# Replacements in an antibody Fv against UPF0297 protein JR334_04870

Target, UPF0297 protein JR334_04870: MPEEFESTMQFSSEELQEEKVREVIKQVFEALEEKGYSPANQLVGYLLSGDPAYITSYNNARTIISTLERDEIVKVLLNSYLRTKTASE

Starting Fv, numbered sequentially along each chain: VH: QVQLVQSGAEVKKPGASVKVSCKAFGYTFTDHYIHWVRQAPGQGLEWVGWILPGSGETRYAQKFQGRVTMTRDTSISTAYMELSRLRSDDTAVYYCARQNLKYGLALDSWGQGTMVTVSS VL: DIQMTQSPSSVSASVGDRVTIACQASQYVAFFVNWYQQRPGKAPQLLIYAASNLLSGVPSRFSGSGSGTDFTLTINSLQPEDFATYYCQQELYSPFTFGGGTKLEIK

All structures and binding effects described here were computed and would need experimental confirmation.

(1) With VH L52S+L105G and VL F32M+E91D, predicted affinity fell far below that of the starting Fv, the initial baseline. The variant could not be placed reliably. VH L105, VL F32 and VL E91 had all packed against target Y54, with E91 also hydrogen bonding to it, so the replacements probably dismantled the surroundings of that ring.

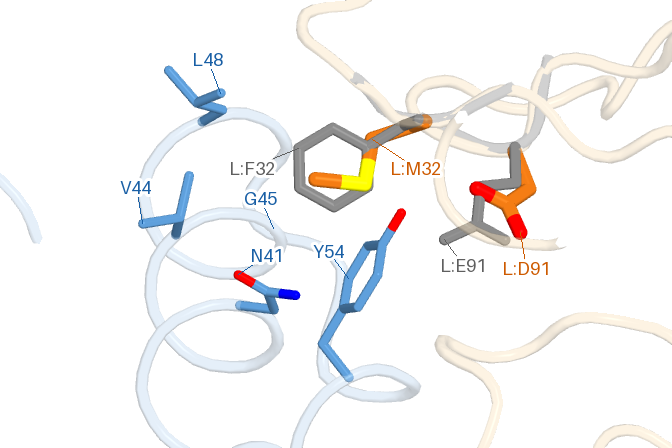
VL F32M+E91D overlaid on the baseline pose near target V44, G45 and Y54, with old side chains gray, new ones orange and target residues blue. Each close-up shows one of several predicted models, with close polar atoms joined by dashes; the text counts only contacts that most of the models share.

(2) The VH D31Y+Y33R+L101I+L105Y design was expected to bind far more weakly than the baseline. Its binding mode was uncertain. VH Y33 had rested against target A53 and R62, where arginine could introduce charge repulsion, and both replaced leucines had bordered target Y54.

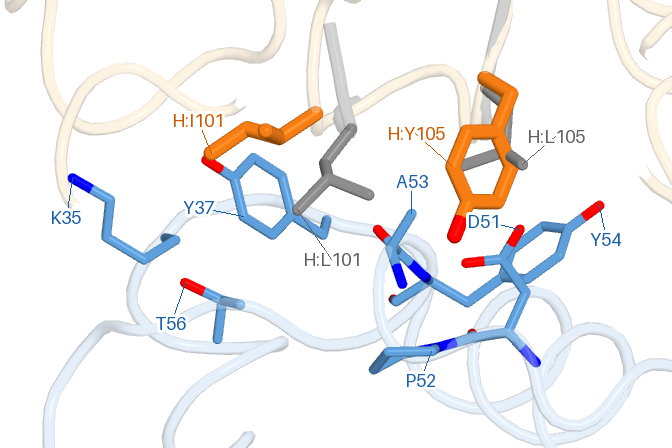
VH L101I+L105Y overlaid on the baseline pose near target Y37, A53, Y54 and T56.

(3) Against the target, VH G104T and VL Y93F made for a better predicted binder, which became the baseline. VH G104 had only grazed target Q42, whereas T104 formed a backbone hydrogen bond to it. VL F93 kept the packing on target S49, suggesting that the tyrosine hydroxyl was dispensable. Neither replacement was tested alone.

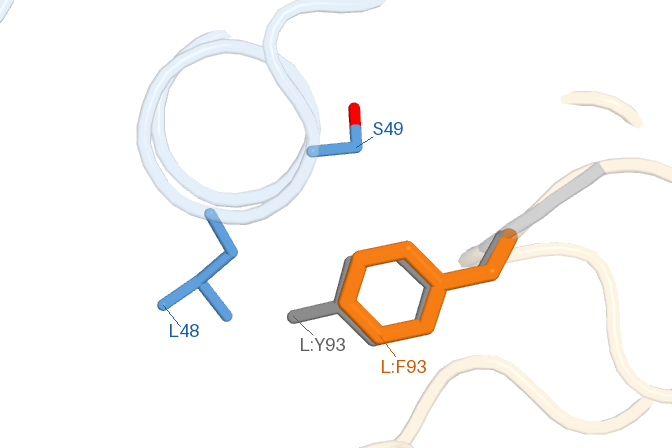
VL Y93F beside target L48 and S49.

(4) When VH L52F+L105F was introduced, computed affinity dropped sharply. VH F52 only brushed target S57 and R62, while VH F105 packed on target A53 and Y54 as leucine had. VH Y33 gained a hydrogen bond to target R62, and VH K102 lost its packing on target Y37. These modest changes did not explain so large a loss.

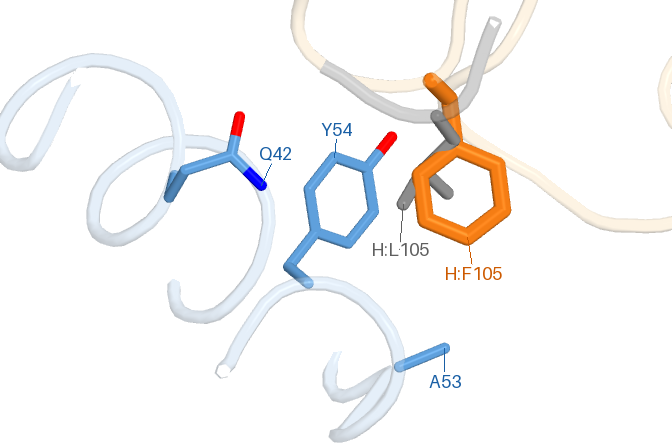
VH L105F beside target Q42, A53 and Y54.

(5) The VL E91M+L92H design was predicted to bind much more weakly than the baseline. No dependable complex emerged. VL E91 had made a backbone hydrogen bond to target Y54, and VL L92 had lain against target L48 and S49, a patch that may suit leucine better than the more polar histidine.

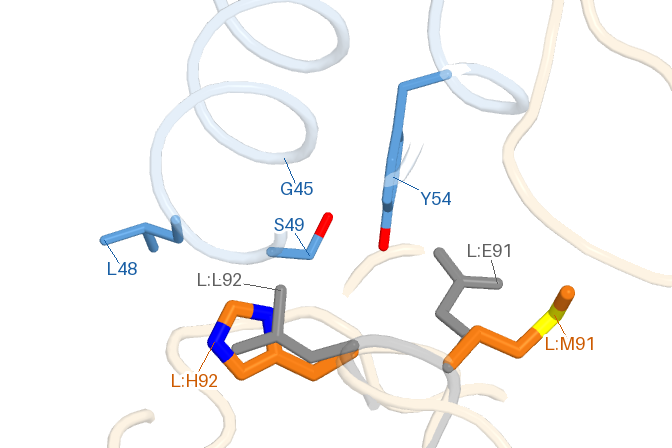
VL E91M+L92H overlaid on the baseline pose near target L48, S49 and Y54.

(6) VH L101D with VL F32G+L92G+F93M made for a far worse modelled binder. Its position was unresolved. The glycines removed side chains that had covered target V44, G45, L48, S49 and Y54, while aspartate put a charge where leucine had packed among target Y37, Y54 and T56. Lost hydrophobic packing was the likely cause.

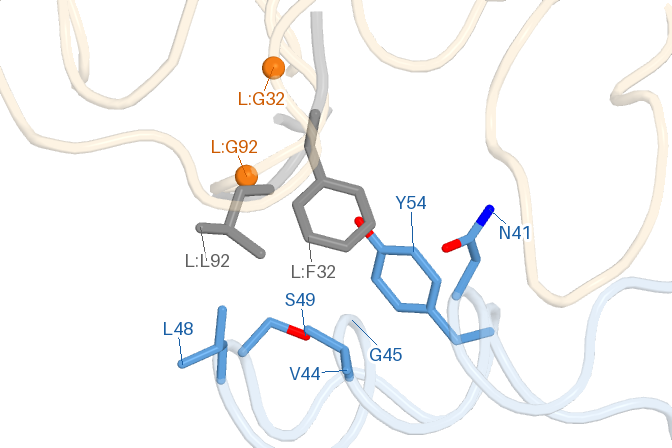
VL F32G+L92G overlaid on the baseline pose near target V44, G45, L48, S49 and Y54.

(7) On introducing VH D31F+R59G+L101Y+L105I, predicted affinity fell steeply. The model gave no trustworthy arrangement. Glycine could not reproduce the salt bridge from VH R59 to target D51, and the larger tyrosine and β-branched isoleucine may have fitted poorly where the leucines had met target Y54.

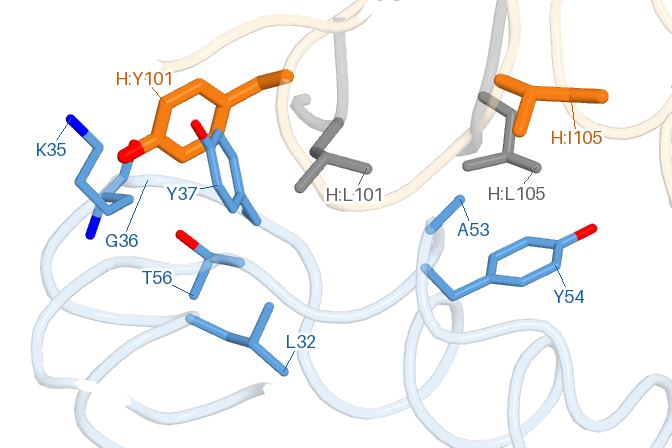
VH L101Y+L105I overlaid on the baseline pose near target Y37, A53, Y54 and T56.

(8) The design carrying VH Q99N+L101I and VL L92N+F96L was expected to bind far less strongly than the baseline. It did not dock convincingly. VH Q99 and VL F96 had made only marginal contacts, so reshaping VH L101 beside target Y37 and placing a polar amide beside target L48 were the more plausible causes.

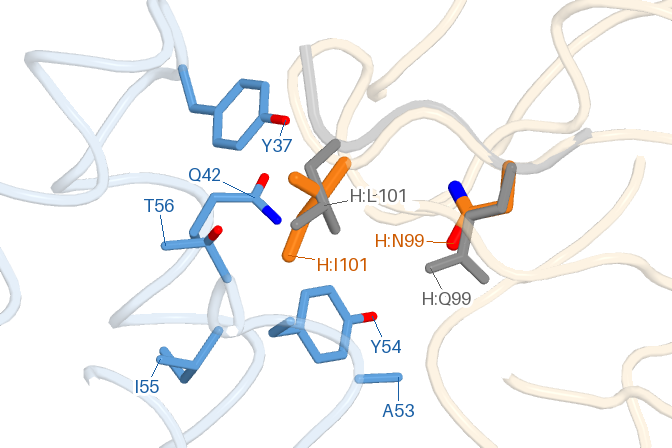
VH Q99N+L101I overlaid on the baseline pose near target Y37, A53, Y54 and T56.

(9) VH K102I with VL F93I made for a worse predicted binder. VH I102 retained the lysine's packing on target Y37, but VL I93 no longer held contact with target S49. An aromatic ring may reach that serine more readily than the shorter isoleucine, although the lost lysine charge could also have mattered.

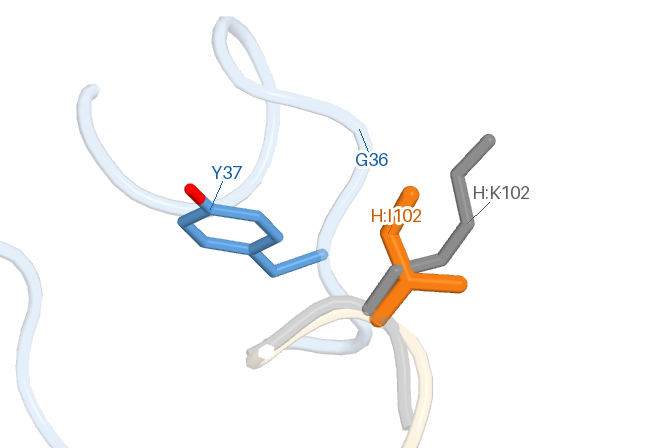
VH K102I beside target G36 and Y37.

(10) When VH D31Y+Y33F was put into the baseline, computed affinity fell greatly. VH Y31 packed on target K35, which aspartate had scarcely reached, and VH F33 still lay against target A53 and R62. VH Q99 gained a hydrogen bond to the target A53 backbone, and VH K102 gained packing on target G36. These gains left the outcome unexplained, though removing an acid near target K35 may have been costly.

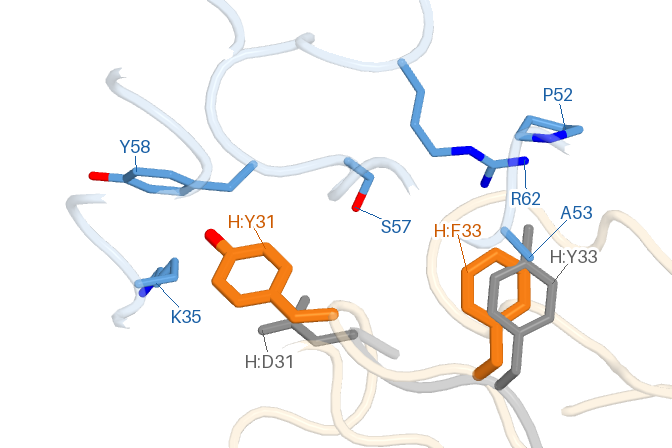
VH D31Y+Y33F beside target K35, A53 and R62.

(11) The VL F96W design was predicted to bind more strongly and became the baseline. Phenylalanine had skimmed target D51, whereas tryptophan made no persistent target contact. VL E91 exchanged its backbone hydrogen bond to target Y54 for packing. The benefit may have been indirect, since the contacts did not account for it.

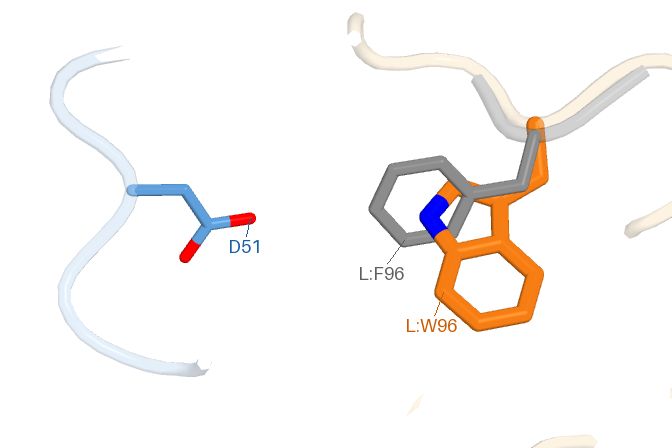
VL F96W near target D51.

(12) Against the target, VH L52D+G54E+Q99M+L105K made for a better modelled binder and was carried forward. VH D52 turned a faint contact with target R62 into a salt bridge, and VH E54 added a hydrogen bond to target S57. VH K105 preserved the packing on target A53 and Y54 while pairing with target D51, as lysine's long aliphatic stem and charged tip allow. VH M99 remained marginal, and VH D31 gained a salt bridge to target K35. Improved charge complementarity probably underlay the joint gain.

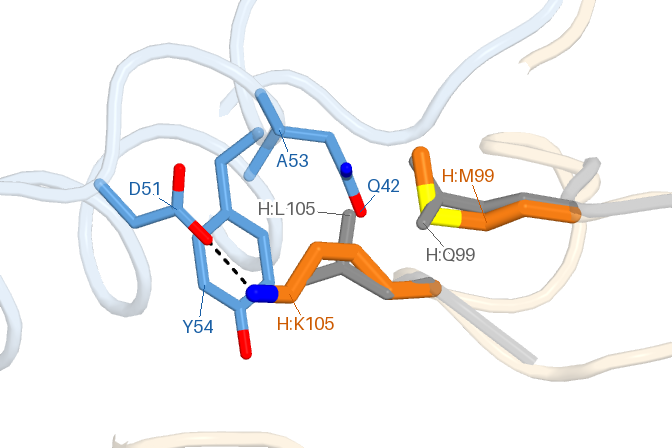
VH Q99M+L105K beside target D51, A53 and Y54.

(13) With VH Y33F+E54G+T104G+K105L, predicted affinity fell. The hydrogen bond to target S57 and the VH K105 salt bridge disappeared, although VH R59 paired with target D51 instead. VL L92 also lost its packing on target G45. VH F33 kept its packing and VH G104 kept the backbone bond to target Q42, pointing tentatively to the reversions at VH 54 and 105.

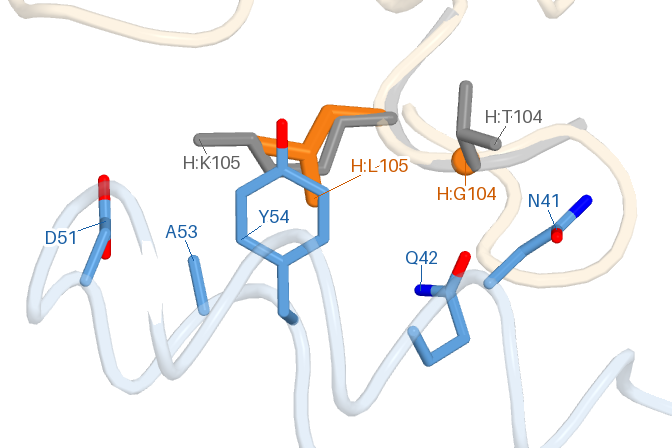
VH T104G+K105L beside target Q42, D51, A53 and Y54.

(14) The design with VH H32M and VL W96K was expected to bind on par with the baseline, which was retained. VH M32 lost the histidine's glancing contact with target Y37, and neither residue at VL 96 engaged the target steadily. Their peripheral placement probably explained the tolerance.

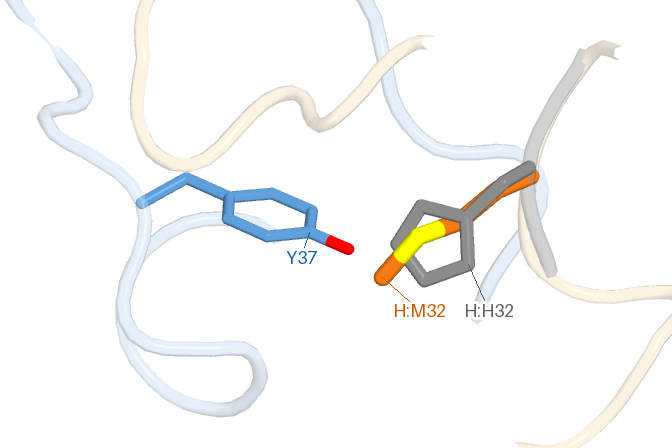
VH H32M near target Y37.

(15) VH K102L+K105Y with VL A30E+E91L made for a much poorer predicted binder. No reliable pose was found. Tyrosine could not form the salt bridge to target D51, leucine removed the polar group of VL E91 beside target Y54, and VL E30 brought a charge near hydrophobic target L48. Any of these could have contributed.

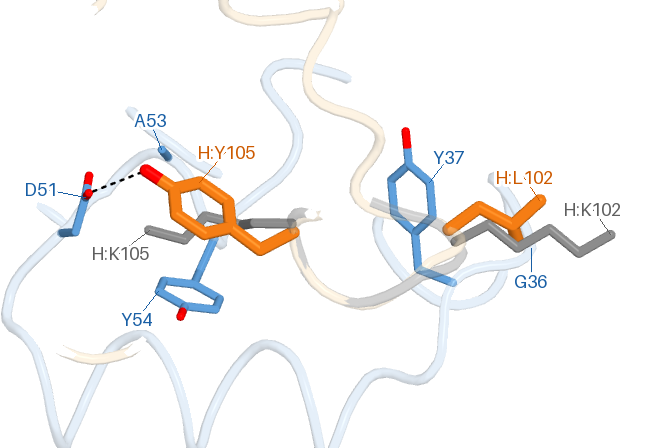
VH K102L+K105Y with target Y37, D51, A53 and Y54.

(16) When VH M99Y and VL F32I were introduced, modelled affinity declined steeply. The complex was poorly defined. Isoleucine probably could not cover target V44, G45 and Y54 as the flat ring of VL F32 had, and tyrosine may have crowded the space near target A53.

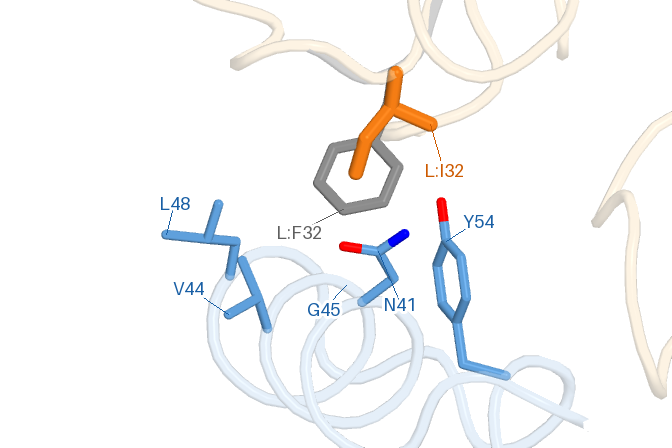
VL F32I overlaid on the baseline pose near target V44, G45 and Y54.

(17) The design combining VH D31E+N100Q+K105D with VL E91D was predicted to bind far more weakly than the baseline. Its orientation remained doubtful. VH D105 put an acid where lysine had paired with target D51, inviting repulsion, while the shorter VL D91 may have failed to hydrogen bond to target Y54.

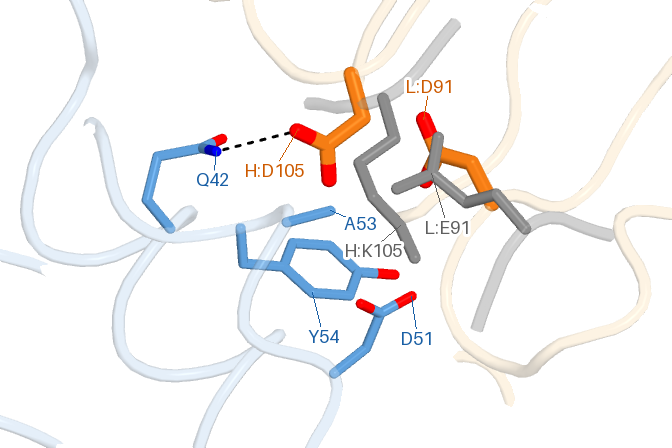
VH K105D and VL E91D with target D51, A53 and Y54.

(18) VH L101T alone made for a far worse computed binder. Threonine still packed on target Y37 and added a hydrogen bond to it and a backbone bond to target Q42, but lost the packing on target Y54 and T56. The VH D31 salt bridge to target K35 and VL L92 packing on target G45 also vanished. The new polar bonds apparently could not replace leucine's hydrophobic reach.

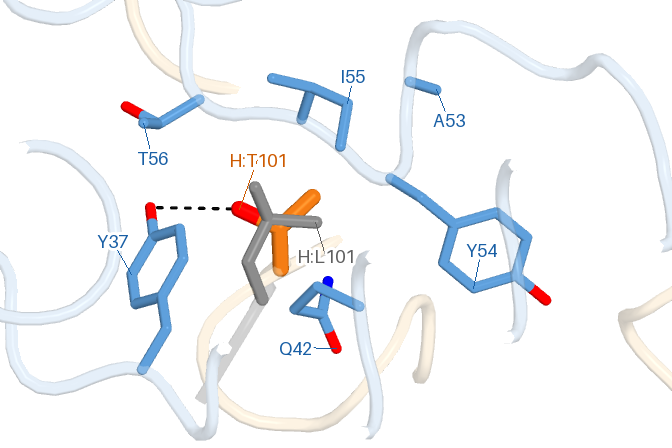
VH L101T beside target Y37, Q42, Y54 and T56.

Design 12 was the best overall, with a confidently modelled interface and far stronger predicted binding than the starting Fv. It carried VH L52D+G54E+Q99M+G104T+L105K and VL Y93F+F96W.

Final Fv: VH: QVQLVQSGAEVKKPGASVKVSCKAFGYTFTDHYIHWVRQAPGQGLEWVGWIDPESGETRYAQKFQGRVTMTRDTSISTAYMELSRLRSDDTAVYYCARMNLKYTKALDSWGQGTMVTVSS VL: DIQMTQSPSSVSASVGDRVTIACQASQYVAFFVNWYQQRPGKAPQLLIYAASNLLSGVPSRFSGSGSGTDFTLTINSLQPEDFATYYCQQELFSPWTFGGGTKLEIK

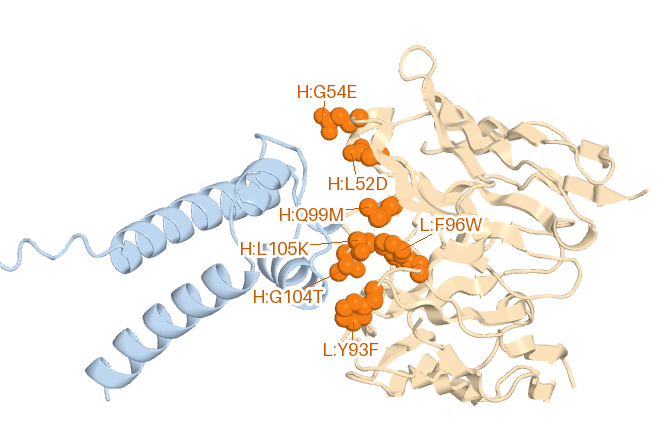
The final complex, with the target pale blue, the binder pale orange and side chains differing from the start as orange spheres.

The predictions favored a binder that enclosed target Y54 with VH L101, VH K105, VL F32, VL E91 and VL L92. The evidence was clearest for leucine at VH 101, which also spanned target Y37 and T56; the other preferences rested on combined replacements. Aromatic VL F31, F32 and F93, together with VL L92, covered the target helix from N41 to S49, and VH Y33 lay against target A53 and R62. Tryptophan was preferred to phenylalanine at VL 96, without a steady contact.

Around this core, the predictions favored complementary polar groups: acids at VH 31 and 52 for target K35 and R62, glutamate at VH 54 for target S57, lysine at VH 105 for target D51, and a backbone bond from VH 104 to target Q42. They disfavored designs that shortened or reshaped VH L101, removed the ring at VL 32 or 93, replaced VL E91 or L92, or placed an aromatic or acidic side chain at VH 105.